Reading a nanobody interface on a pyridoxamine 5'-phosphate oxidase-like protein

The starting design was a 113-residue nanobody set against a pyridoxamine 5'-phosphate oxidase-like protein from Kineococcus, with all three CDR loops touching the target. Every structure and binding effect described here, however believable, was computed and not measured.

Target sequence: MGTAEEIGTAECKELLASRNLGVIAYTEHALPAIRTVNYVVDGDEVLIRTTADSIFARAVANATVALNVHVVDVDQRSGWSVTAVGRARLLPAEQSQALSGKLGTWAPEDSGQVLHLRLQKLTGRRMRAGAAQLAPDQELLLA

Starting nanobody: DVQLVESGGGLVQPGGSLRLSCAASESDFRLYIMAWYRQGPGEQRELVAVILTRGNTNYADSVKGRFTISRDNAKNMVYLLMSNLRPEDTAVYYCNRLLRSPWGQGTQVTVSS

Co-folded model of the target and the binder:
């Protein structure tokens, strides 16, 4: 792995907690599907606010899904990607409503649906400009 | 097993202010969604304020504009600054992770002339 490194579990959690927008991969009608979601980390769990979409809710209820969050700096050719895989469930309506109202600083469409993702596996990769080079700052200064 | 210790309660006159504190013992504190709850006499415990891991906050309608939740991740502390207090704010206040048990002992706030 020339320019990419694996990220340890503790750092994966930190990176996940540093952002609030990610992409969830799931299965819908036997086909892969992807949706952008707002999320919040809570320890070893993730809460995901979704727009009102009964198809999505039904597709992910009691299913294993993947949440990916990444940051890329194209100019610096650096960044990271974290994937969290876990079992998803919809919170009961009463709990979802309470959380949605209290977490209403998320997306403009407050659907009141909250997906709970219990993390089973965290993996991460980091790209660093000049990760295989000694003193990349020196090279940048000389260029 | 996070241990949470609430403090800062007391007797205050209507219109007064108090700052509640919550000390957490967990090294992963910054990864938790933290909340303040309260329970008045004969009432059920209600959510008062929430602070997300990234610092975003939300409040119950009854306290919005008067209470401010904040956190200090370096000190593992959560705070509730209560201003313009009213008699109906009288309650035992609890700090906890969102939607979690068990509860600490809480701190009593009494708003009375």
């Amino acid at each position: 792995m020339g320019t990419a490194e694996e990220i340890g579990t503790a750092e994966c959690k930190e990176l996940l907690a540093s952002r609030n927008l990610g992409v969830i991969a799931y299965t819908e009608h036997a086909l892969p599907a992807i949706r952008t979601v707002n999320y919040v980390v809570d320890g070893d769990e993730v809460l995901i606010r979704t727009t009102a979409d009964s198809i999505f809710a039904r597709a992910v209820a009691n299913a294993t899904v993947a949440l990916n969050v990444h940051v890329v700096d194209v100019d610096q050719r650096s960044g990271w990607s974290v994937t969290a895989v876990g079992r998803a469930r919809l919170l009961p309506a009463e709990q979802s409503q309470a959380l949605s109202g209290k977490l209403g600083t998320w997306a403009p469409e407050d659907s009141g649906q909250v997906l709970h993702l219990r993390l089973q596996k965290l993996t991460g990769r980091r790209m660093r400009a000049g990760a295989a080079q000694l003193a990349p700052d020196q090279e940048l200064l000389l260029a | 097993d996070v241990q949470l210790v609430e403090s800062g309660g007391g007797l205050v006159q209507p219109g007064g202010s108090l700052r509640l504190s919550c000390a957490a013992s967990e090294s992963d504190f910054r990864l938790y969604i933290m909340a303040w709850y309260r329970q008045g006499p004969g009432e059920q415990r209600e959510l008062v304020a929430v602070i997300l891991t990234r610092g975003n906050t939300n409040y119950a309608d009854s306290v919005k504009g008067r209470f401010t939740i904040s956190r200090d991740n370096a000190k593992n502390m959560v705070y509730l600054l209560m201003s313009n207090l009213r008699p109906e704010d009288t309650a035992v206040y609890y700090c906890n992770r969102l939607l979690r048990s068990p509860w600490g002992q809480g701190t009593q706030v009494t708003v009375s002339s």

Numbering runs sequentially along each chain, not by an antibody scheme. In CDR1, the binder's Arg30 and Leu31 met a target helix at Glu14 and Lys13, while its Tyr32 and Ile33 lay along the target's Val40 to Gly43. CDR2 reached the target's Ser18, Arg19, Val40 and Lys102. In CDR3, the binder's Leu98 and Leu99 rested on the target's Leu99, and its Arg97 and Arg100 formed salt bridges with the target's Asp42, Arg100 also reaching Glu45.

The first variant, I33H+R100N, ranked far worse than the start, and no reliable pose was predicted. The binder's Ile33 had packed against the target's Val40 and Asp42, and its Arg100 had paired with Asp42 and Glu45. Histidine is more polar than isoleucine and asparagine is uncharged, so either edit could have been responsible.

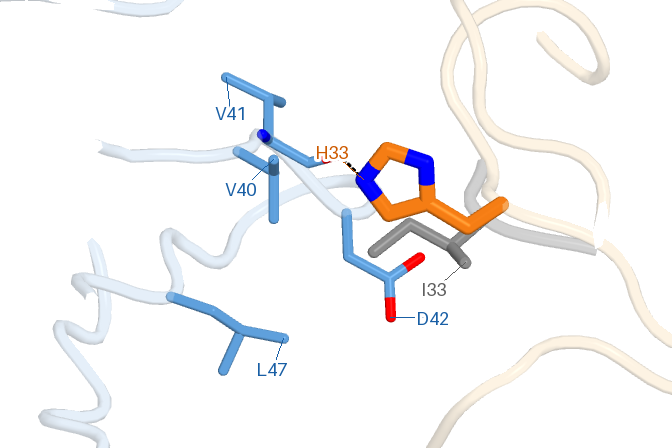
I33H beside the target's Val40, Val41, Asp42 and Leu47, with the old side chain gray, the new one orange and target residues blue. Each close-up shows one of several predicted models, with close polar atoms joined by dashes; some don't hold up in repeat predictions, and the text doesn't count them.

R30K ranked about the same as the start and was not kept. Lysine reproduced the arginine's packing and salt bridge with the target's Glu14, suggesting that either long, positive side chain served.

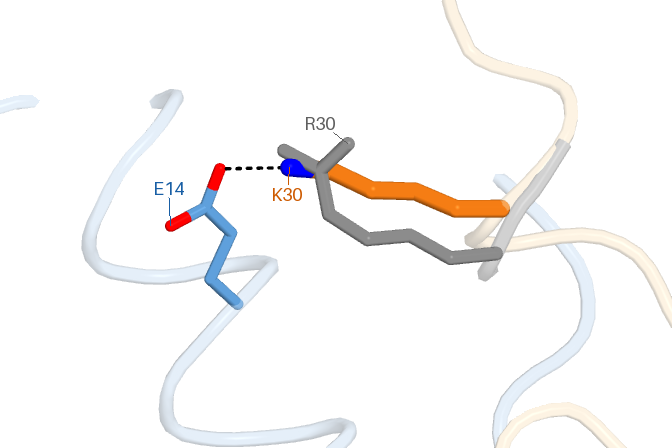
R30K with the target's Glu14.

L31F ranked better and became the best design so far. Leucine had touched the target's Lys13; phenylalanine spread over Lys13, Glu14 and Ala17, keeping the backbone hydrogen bond to Gly43. The broad ring probably covered more of the helix, where even charged residues offer nonpolar stems.

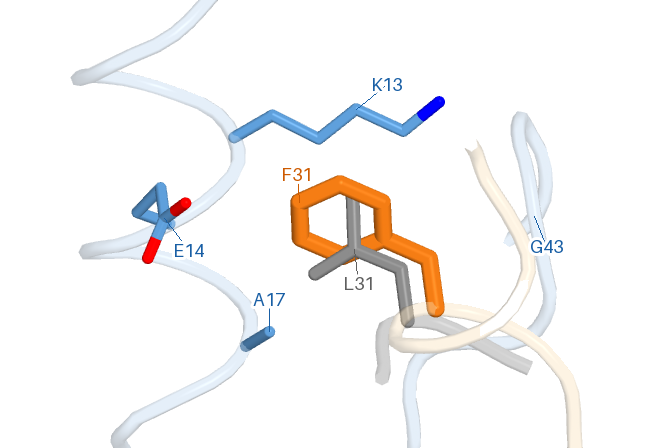
L31F with the target's Lys13, Glu14, Ala17 and Gly43.

With F31L+I33G, the design ranked far worse and had no dependable pose. Leu31 gave up the ring but had been workable at the start, which casts suspicion on Gly33. Glycine has no side chain to lay against the target's Val40, and it loosens the backbone, which here had bonded to Asp42.

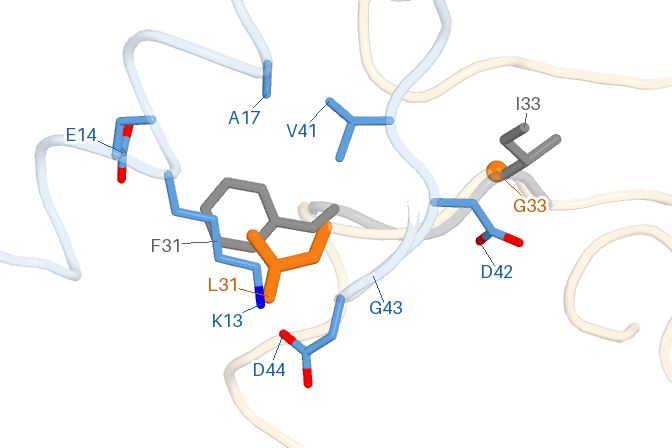
F31L+I33G, overlaid on the earlier design's pose, with the target's Lys13, Glu14, Ala17 and Val41 to Asp44.

R97H left the ranking about level and was set aside. Histidine made no lasting target contact, so this position's salt bridge to the target's Asp42 appeared dispensable, perhaps because the binder's Arg100 also paired there. Elsewhere, the binder's Leu99 reached the target's Leu47, its Leu52 left Val40, and its Asp28 neared the like-charged Asp44.

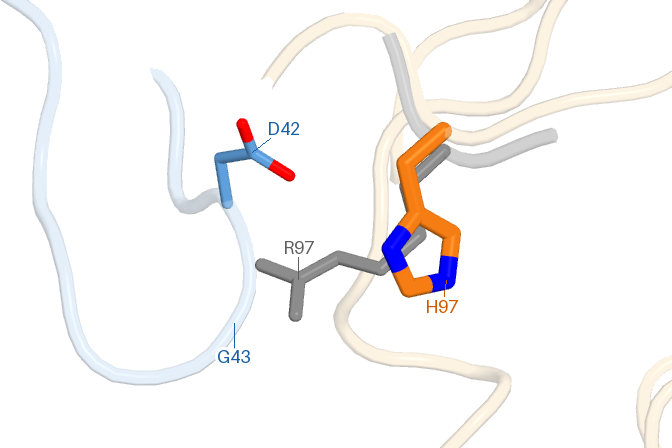
R97H with the target's Asp42 and Gly43.

F31V+R100K ranked far worse, with no trustworthy placement on the target. Valine is much shorter than the ring that had covered the target's helix. Lysine keeps arginine's charge but lacks the forked tip suited to bridging the target's Asp42 and Glu45. Their effects could not be separated.

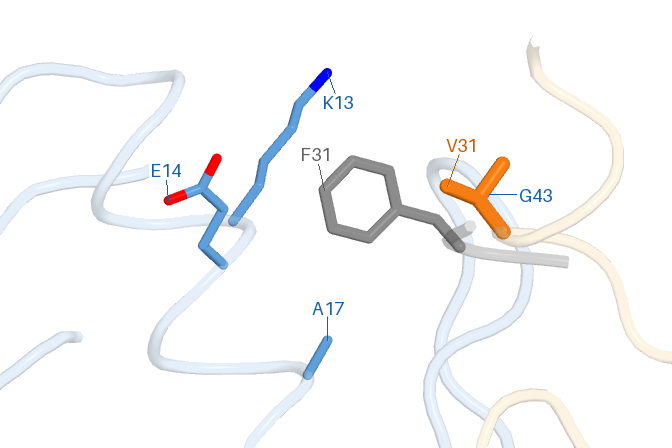
F31V with the target's Lys13, Glu14, Ala17 and Gly43.

L52Y made no real difference to the ranking and was not adopted. The leucine had been packing on the target's Val40 and Leu103. Tyrosine lost Val40, stayed on Leu103 and hydrogen-bonded to its backbone, apparently an even trade.

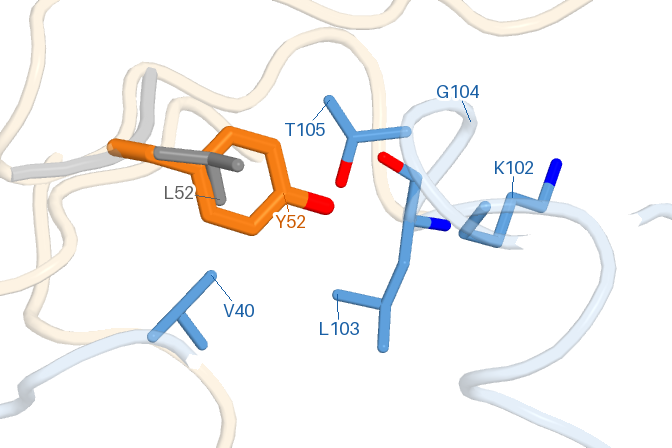
L52Y with the target's Val40 and Lys102 to Thr105.

The pair D28G+I33P ranked far worse. Gly28 lost the salt bridge that the binder's Asp28 had been making with the target's Lys13. Pro33 still touched the target's Asp42, but lost Val40 and the hydrogen bond to Asp42, plausibly because proline has no backbone NH. The binder's Tyr32 gained contact with Asp42, while its Thr53 lost a bond to the target's Val41 backbone.

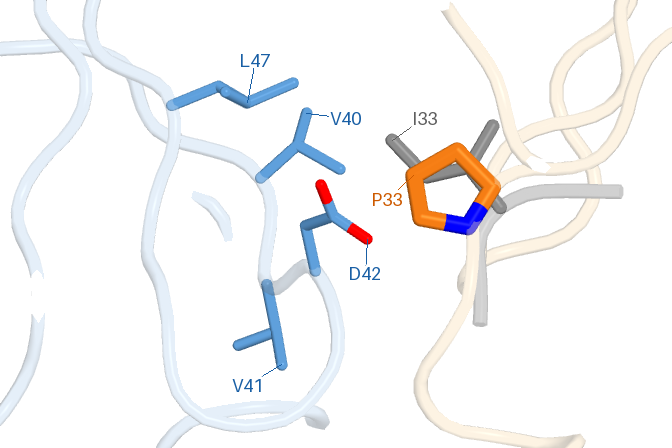
I33P with the target's Val40, Val41, Asp42 and Leu47.

L52D+T53N ranked better, and both edits were carried forward. Asp52 kept the leucine's contact with the target's Val40 but released Leu103, which the binder's Val50 and Asn58 took up. At binder position 53, threonine's hydrogen bond to the target's Val41 backbone gave way to one from asparagine to the Ala17 backbone. The gain may have come from this rearrangement as a whole.

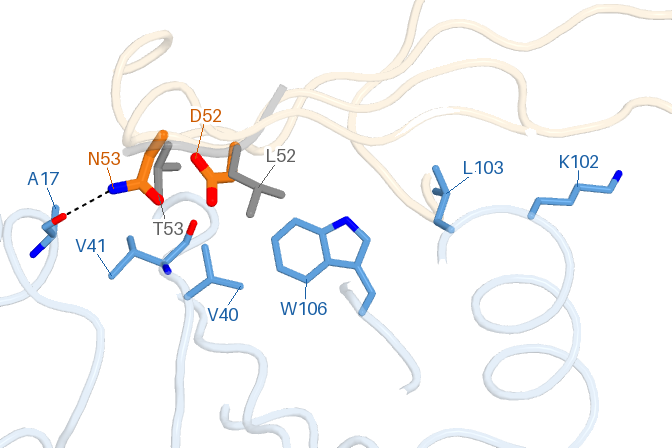
L52D+T53N with the target's Ala17, Val40, Val41, Lys102, Leu103 and Trp106.

N53D+Y59L ranked far worse than this new best. Asp53 lost the bond to the target's Ala17 and only grazed the surface, consistent with aspartate being unable to donate a hydrogen bond to a backbone carbonyl. Leu59 lost tyrosine's faint touch on the target's Lys102 and Leu103, and may have contributed. The binder's Val50 and Asn58 also left Leu103, and its Arg54 lost a bond to Ser18.

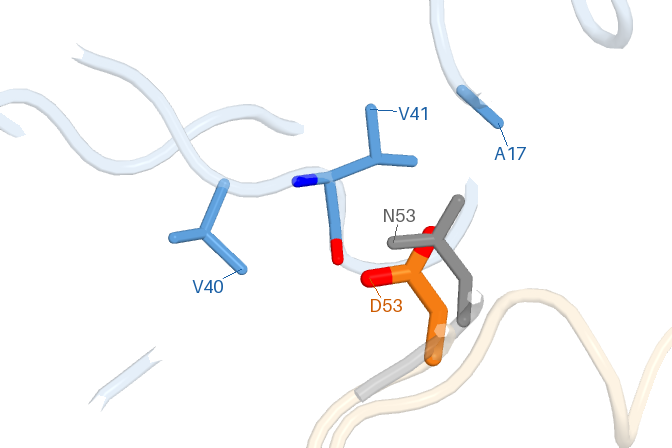
N53D with the target's Ala17, Val40 and Val41.

F31I+R97N also ranked far worse. Ile31 kept the backbone bond to the target's Gly43 but lost the packing across the helix. Asn97 no longer engaged the target's Asp42, and the binder's Asp28 parted from Lys13. Since histidine had been tolerated at 97, the missing ring was the likelier cause.

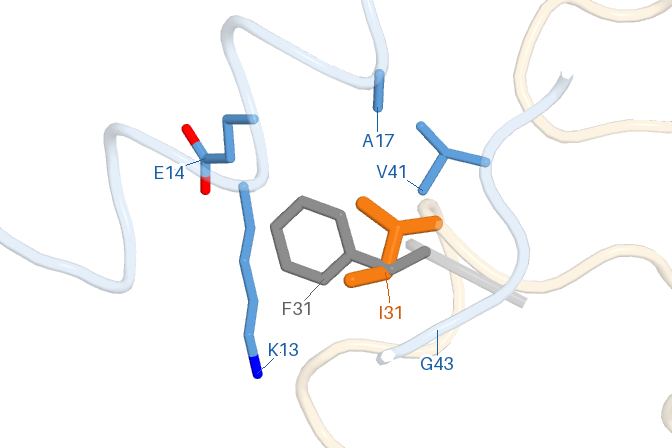
F31I with the target's Lys13, Glu14, Ala17, Val41 and Gly43.

For V50M+N53L, the ranking was worse. Met50 extended valine's contact with the target's Leu103 to Leu99 and Lys102, while the binder's Asn58 left Leu103. Leu53 packed against the target's Ala17 and Val41 but could not replace asparagine's hydrogen bond, a loss that may have outweighed the added packing.

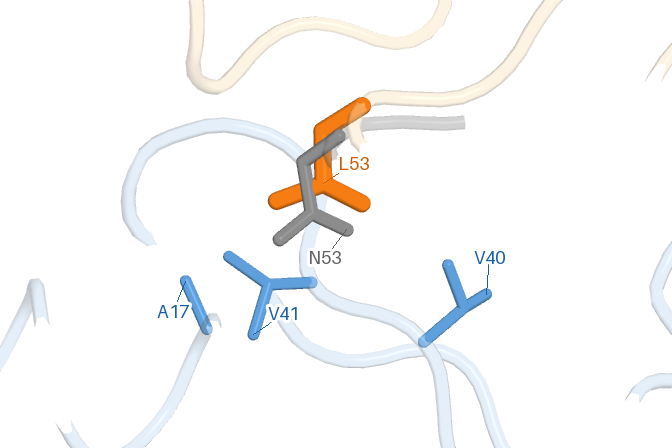
N53L with the target's Ala17, Val40 and Val41.

Y59I+R97Y ranked about even with the best design so far and was not retained. Neither new residue held a steady target contact, so the faint touch at 59 and the bonds from 97 to the target's Asp42 disappeared. The binder's Val50 and Asn58 also left the target's Leu103, and its Arg100 lost Glu45. The contacts do not explain why this cost so little.

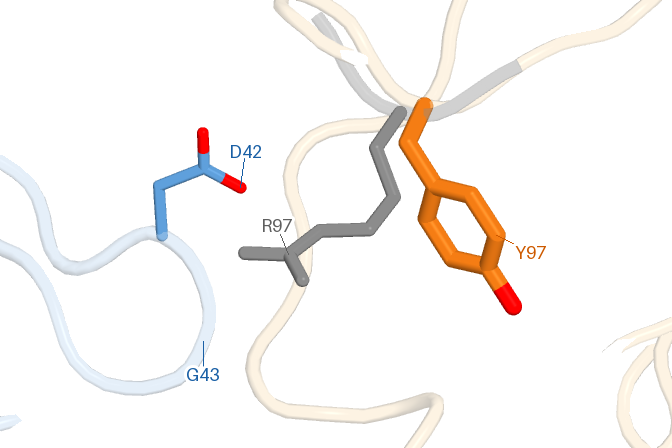
R97Y with the target's Asp42 and Gly43.

R54K+R97A ranked worse. Lys54 preserved the hydrogen bond to the target's Ser18 backbone but lost arginine's packing along Ser18, Arg19 and Asn20. Ala97 lost the bonds to the target's Asp42. Arginine's flat tip may have suited the loop at Arg19, although a cost from the small alanine could not be excluded.

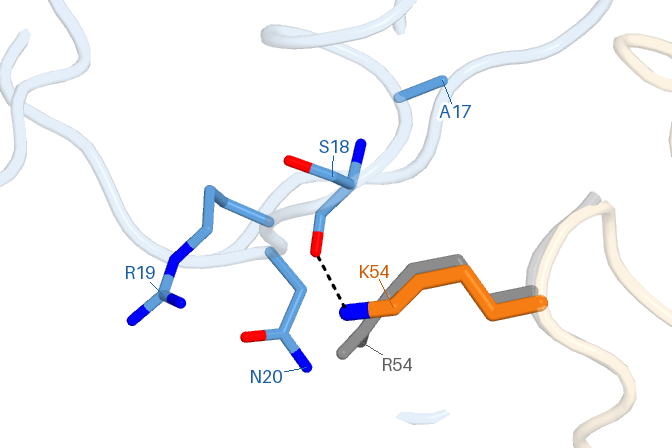
R54K with the target's Ala17, Ser18, Arg19 and Asn20.

V50M+L99F ranked better and became the best design so far. Met50 again reached beyond the target's Leu103 to Leu99 and Lys102, and the binder's Asn58 again left Leu103. The binder's Phe99 covered the target's Gln95, Ala98 and Leu99, where leucine had touched only the last. Both larger side chains probably buried more nonpolar surface, though neither was tested alone.

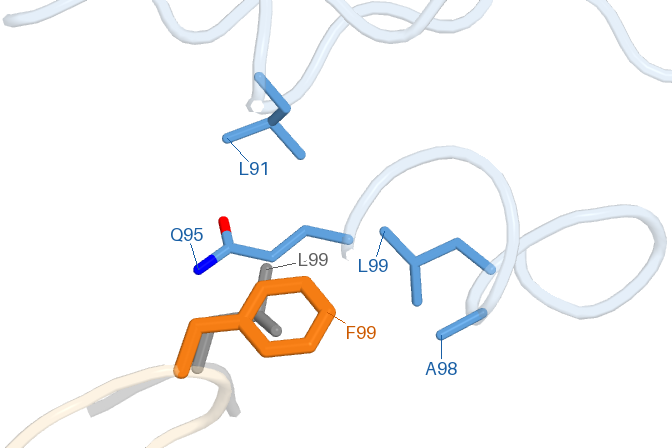
L99F with the target's Leu91, Gln95, Ala98 and Leu99.

On its own, L98A ranked worse. Alanine fell short of the target's Leu99, against which the leucine had rested, and the binder's Met50 lost the target's Leu103. This suggests that the leucine supported a shared hydrophobic cluster.

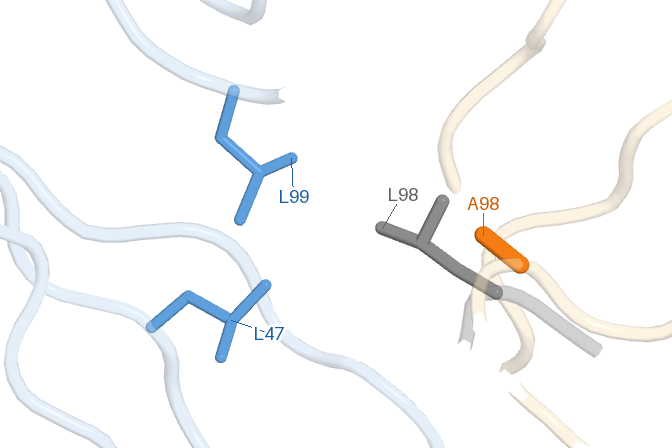
L98A with the target's Leu47 and Leu99.

Y32N ranked much the same and was not kept. Tyrosine had packed on the target's Gly43, whereas asparagine merely brushed Asp42 and Gly43, and the binder's Asp28 lost its salt bridge to Lys13. Neither lost contact seemed essential.

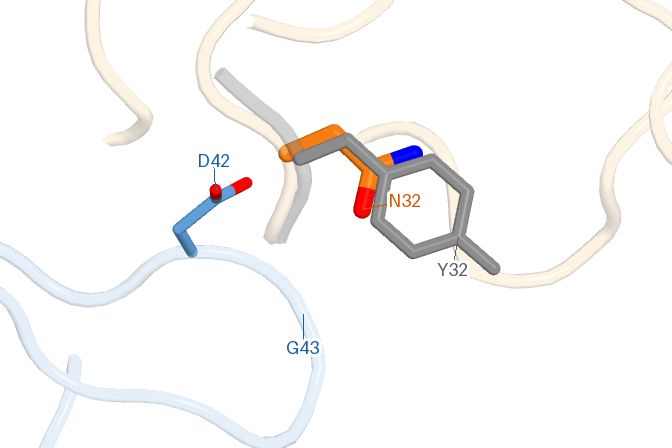
Y32N with the target's Asp42 and Gly43.

The best design overall carried L31F+V50M+L52D+T53N+L99F. It ranked far better than the start, with a confidently predicted interface.

Final nanobody: DVQLVESGGGLVQPGGSLRLSCAASESDFRFYIMAWYRQGPGEQRELVAMIDNRGNTNYADSVKGRFTISRDNAKNMVYLLMSNLRPEDTAVYYCNRLFRSPWGQGTQVTVSS

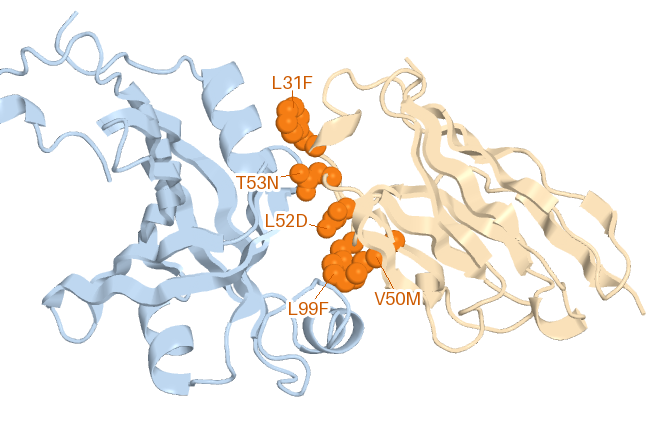
The final complex, with the target pale blue, the binder pale orange and side chains that differ from the start as orange spheres.

For this target, the predictions favor broad hydrophobic packing on two helices: phenylalanine at binder position 31 over the target's Lys13, Glu14 and Ala17, and the binder's Met50, Leu98 and Phe99 around the target's Leu99. With less certainty, because they were changed only in pairs, they favor the binder's Ile33 against Val40, Asn53 (alongside Asp52) bonding to the Ala17 backbone, Arg54 along Ser18 and Arg19, and Arg100 facing Asp42 and Glu45. Binder position 30 accepted either arginine or lysine, 32 accepted asparagine, and 97 accepted histidine or tyrosine.

The predictions argue against shrinking the binder's Leu98. They also caution against valine or isoleucine at 31, histidine, glycine or proline at 33, aspartate or leucine at 53, and replacing Arg54 or Arg100, though each of these was seen only alongside another edit.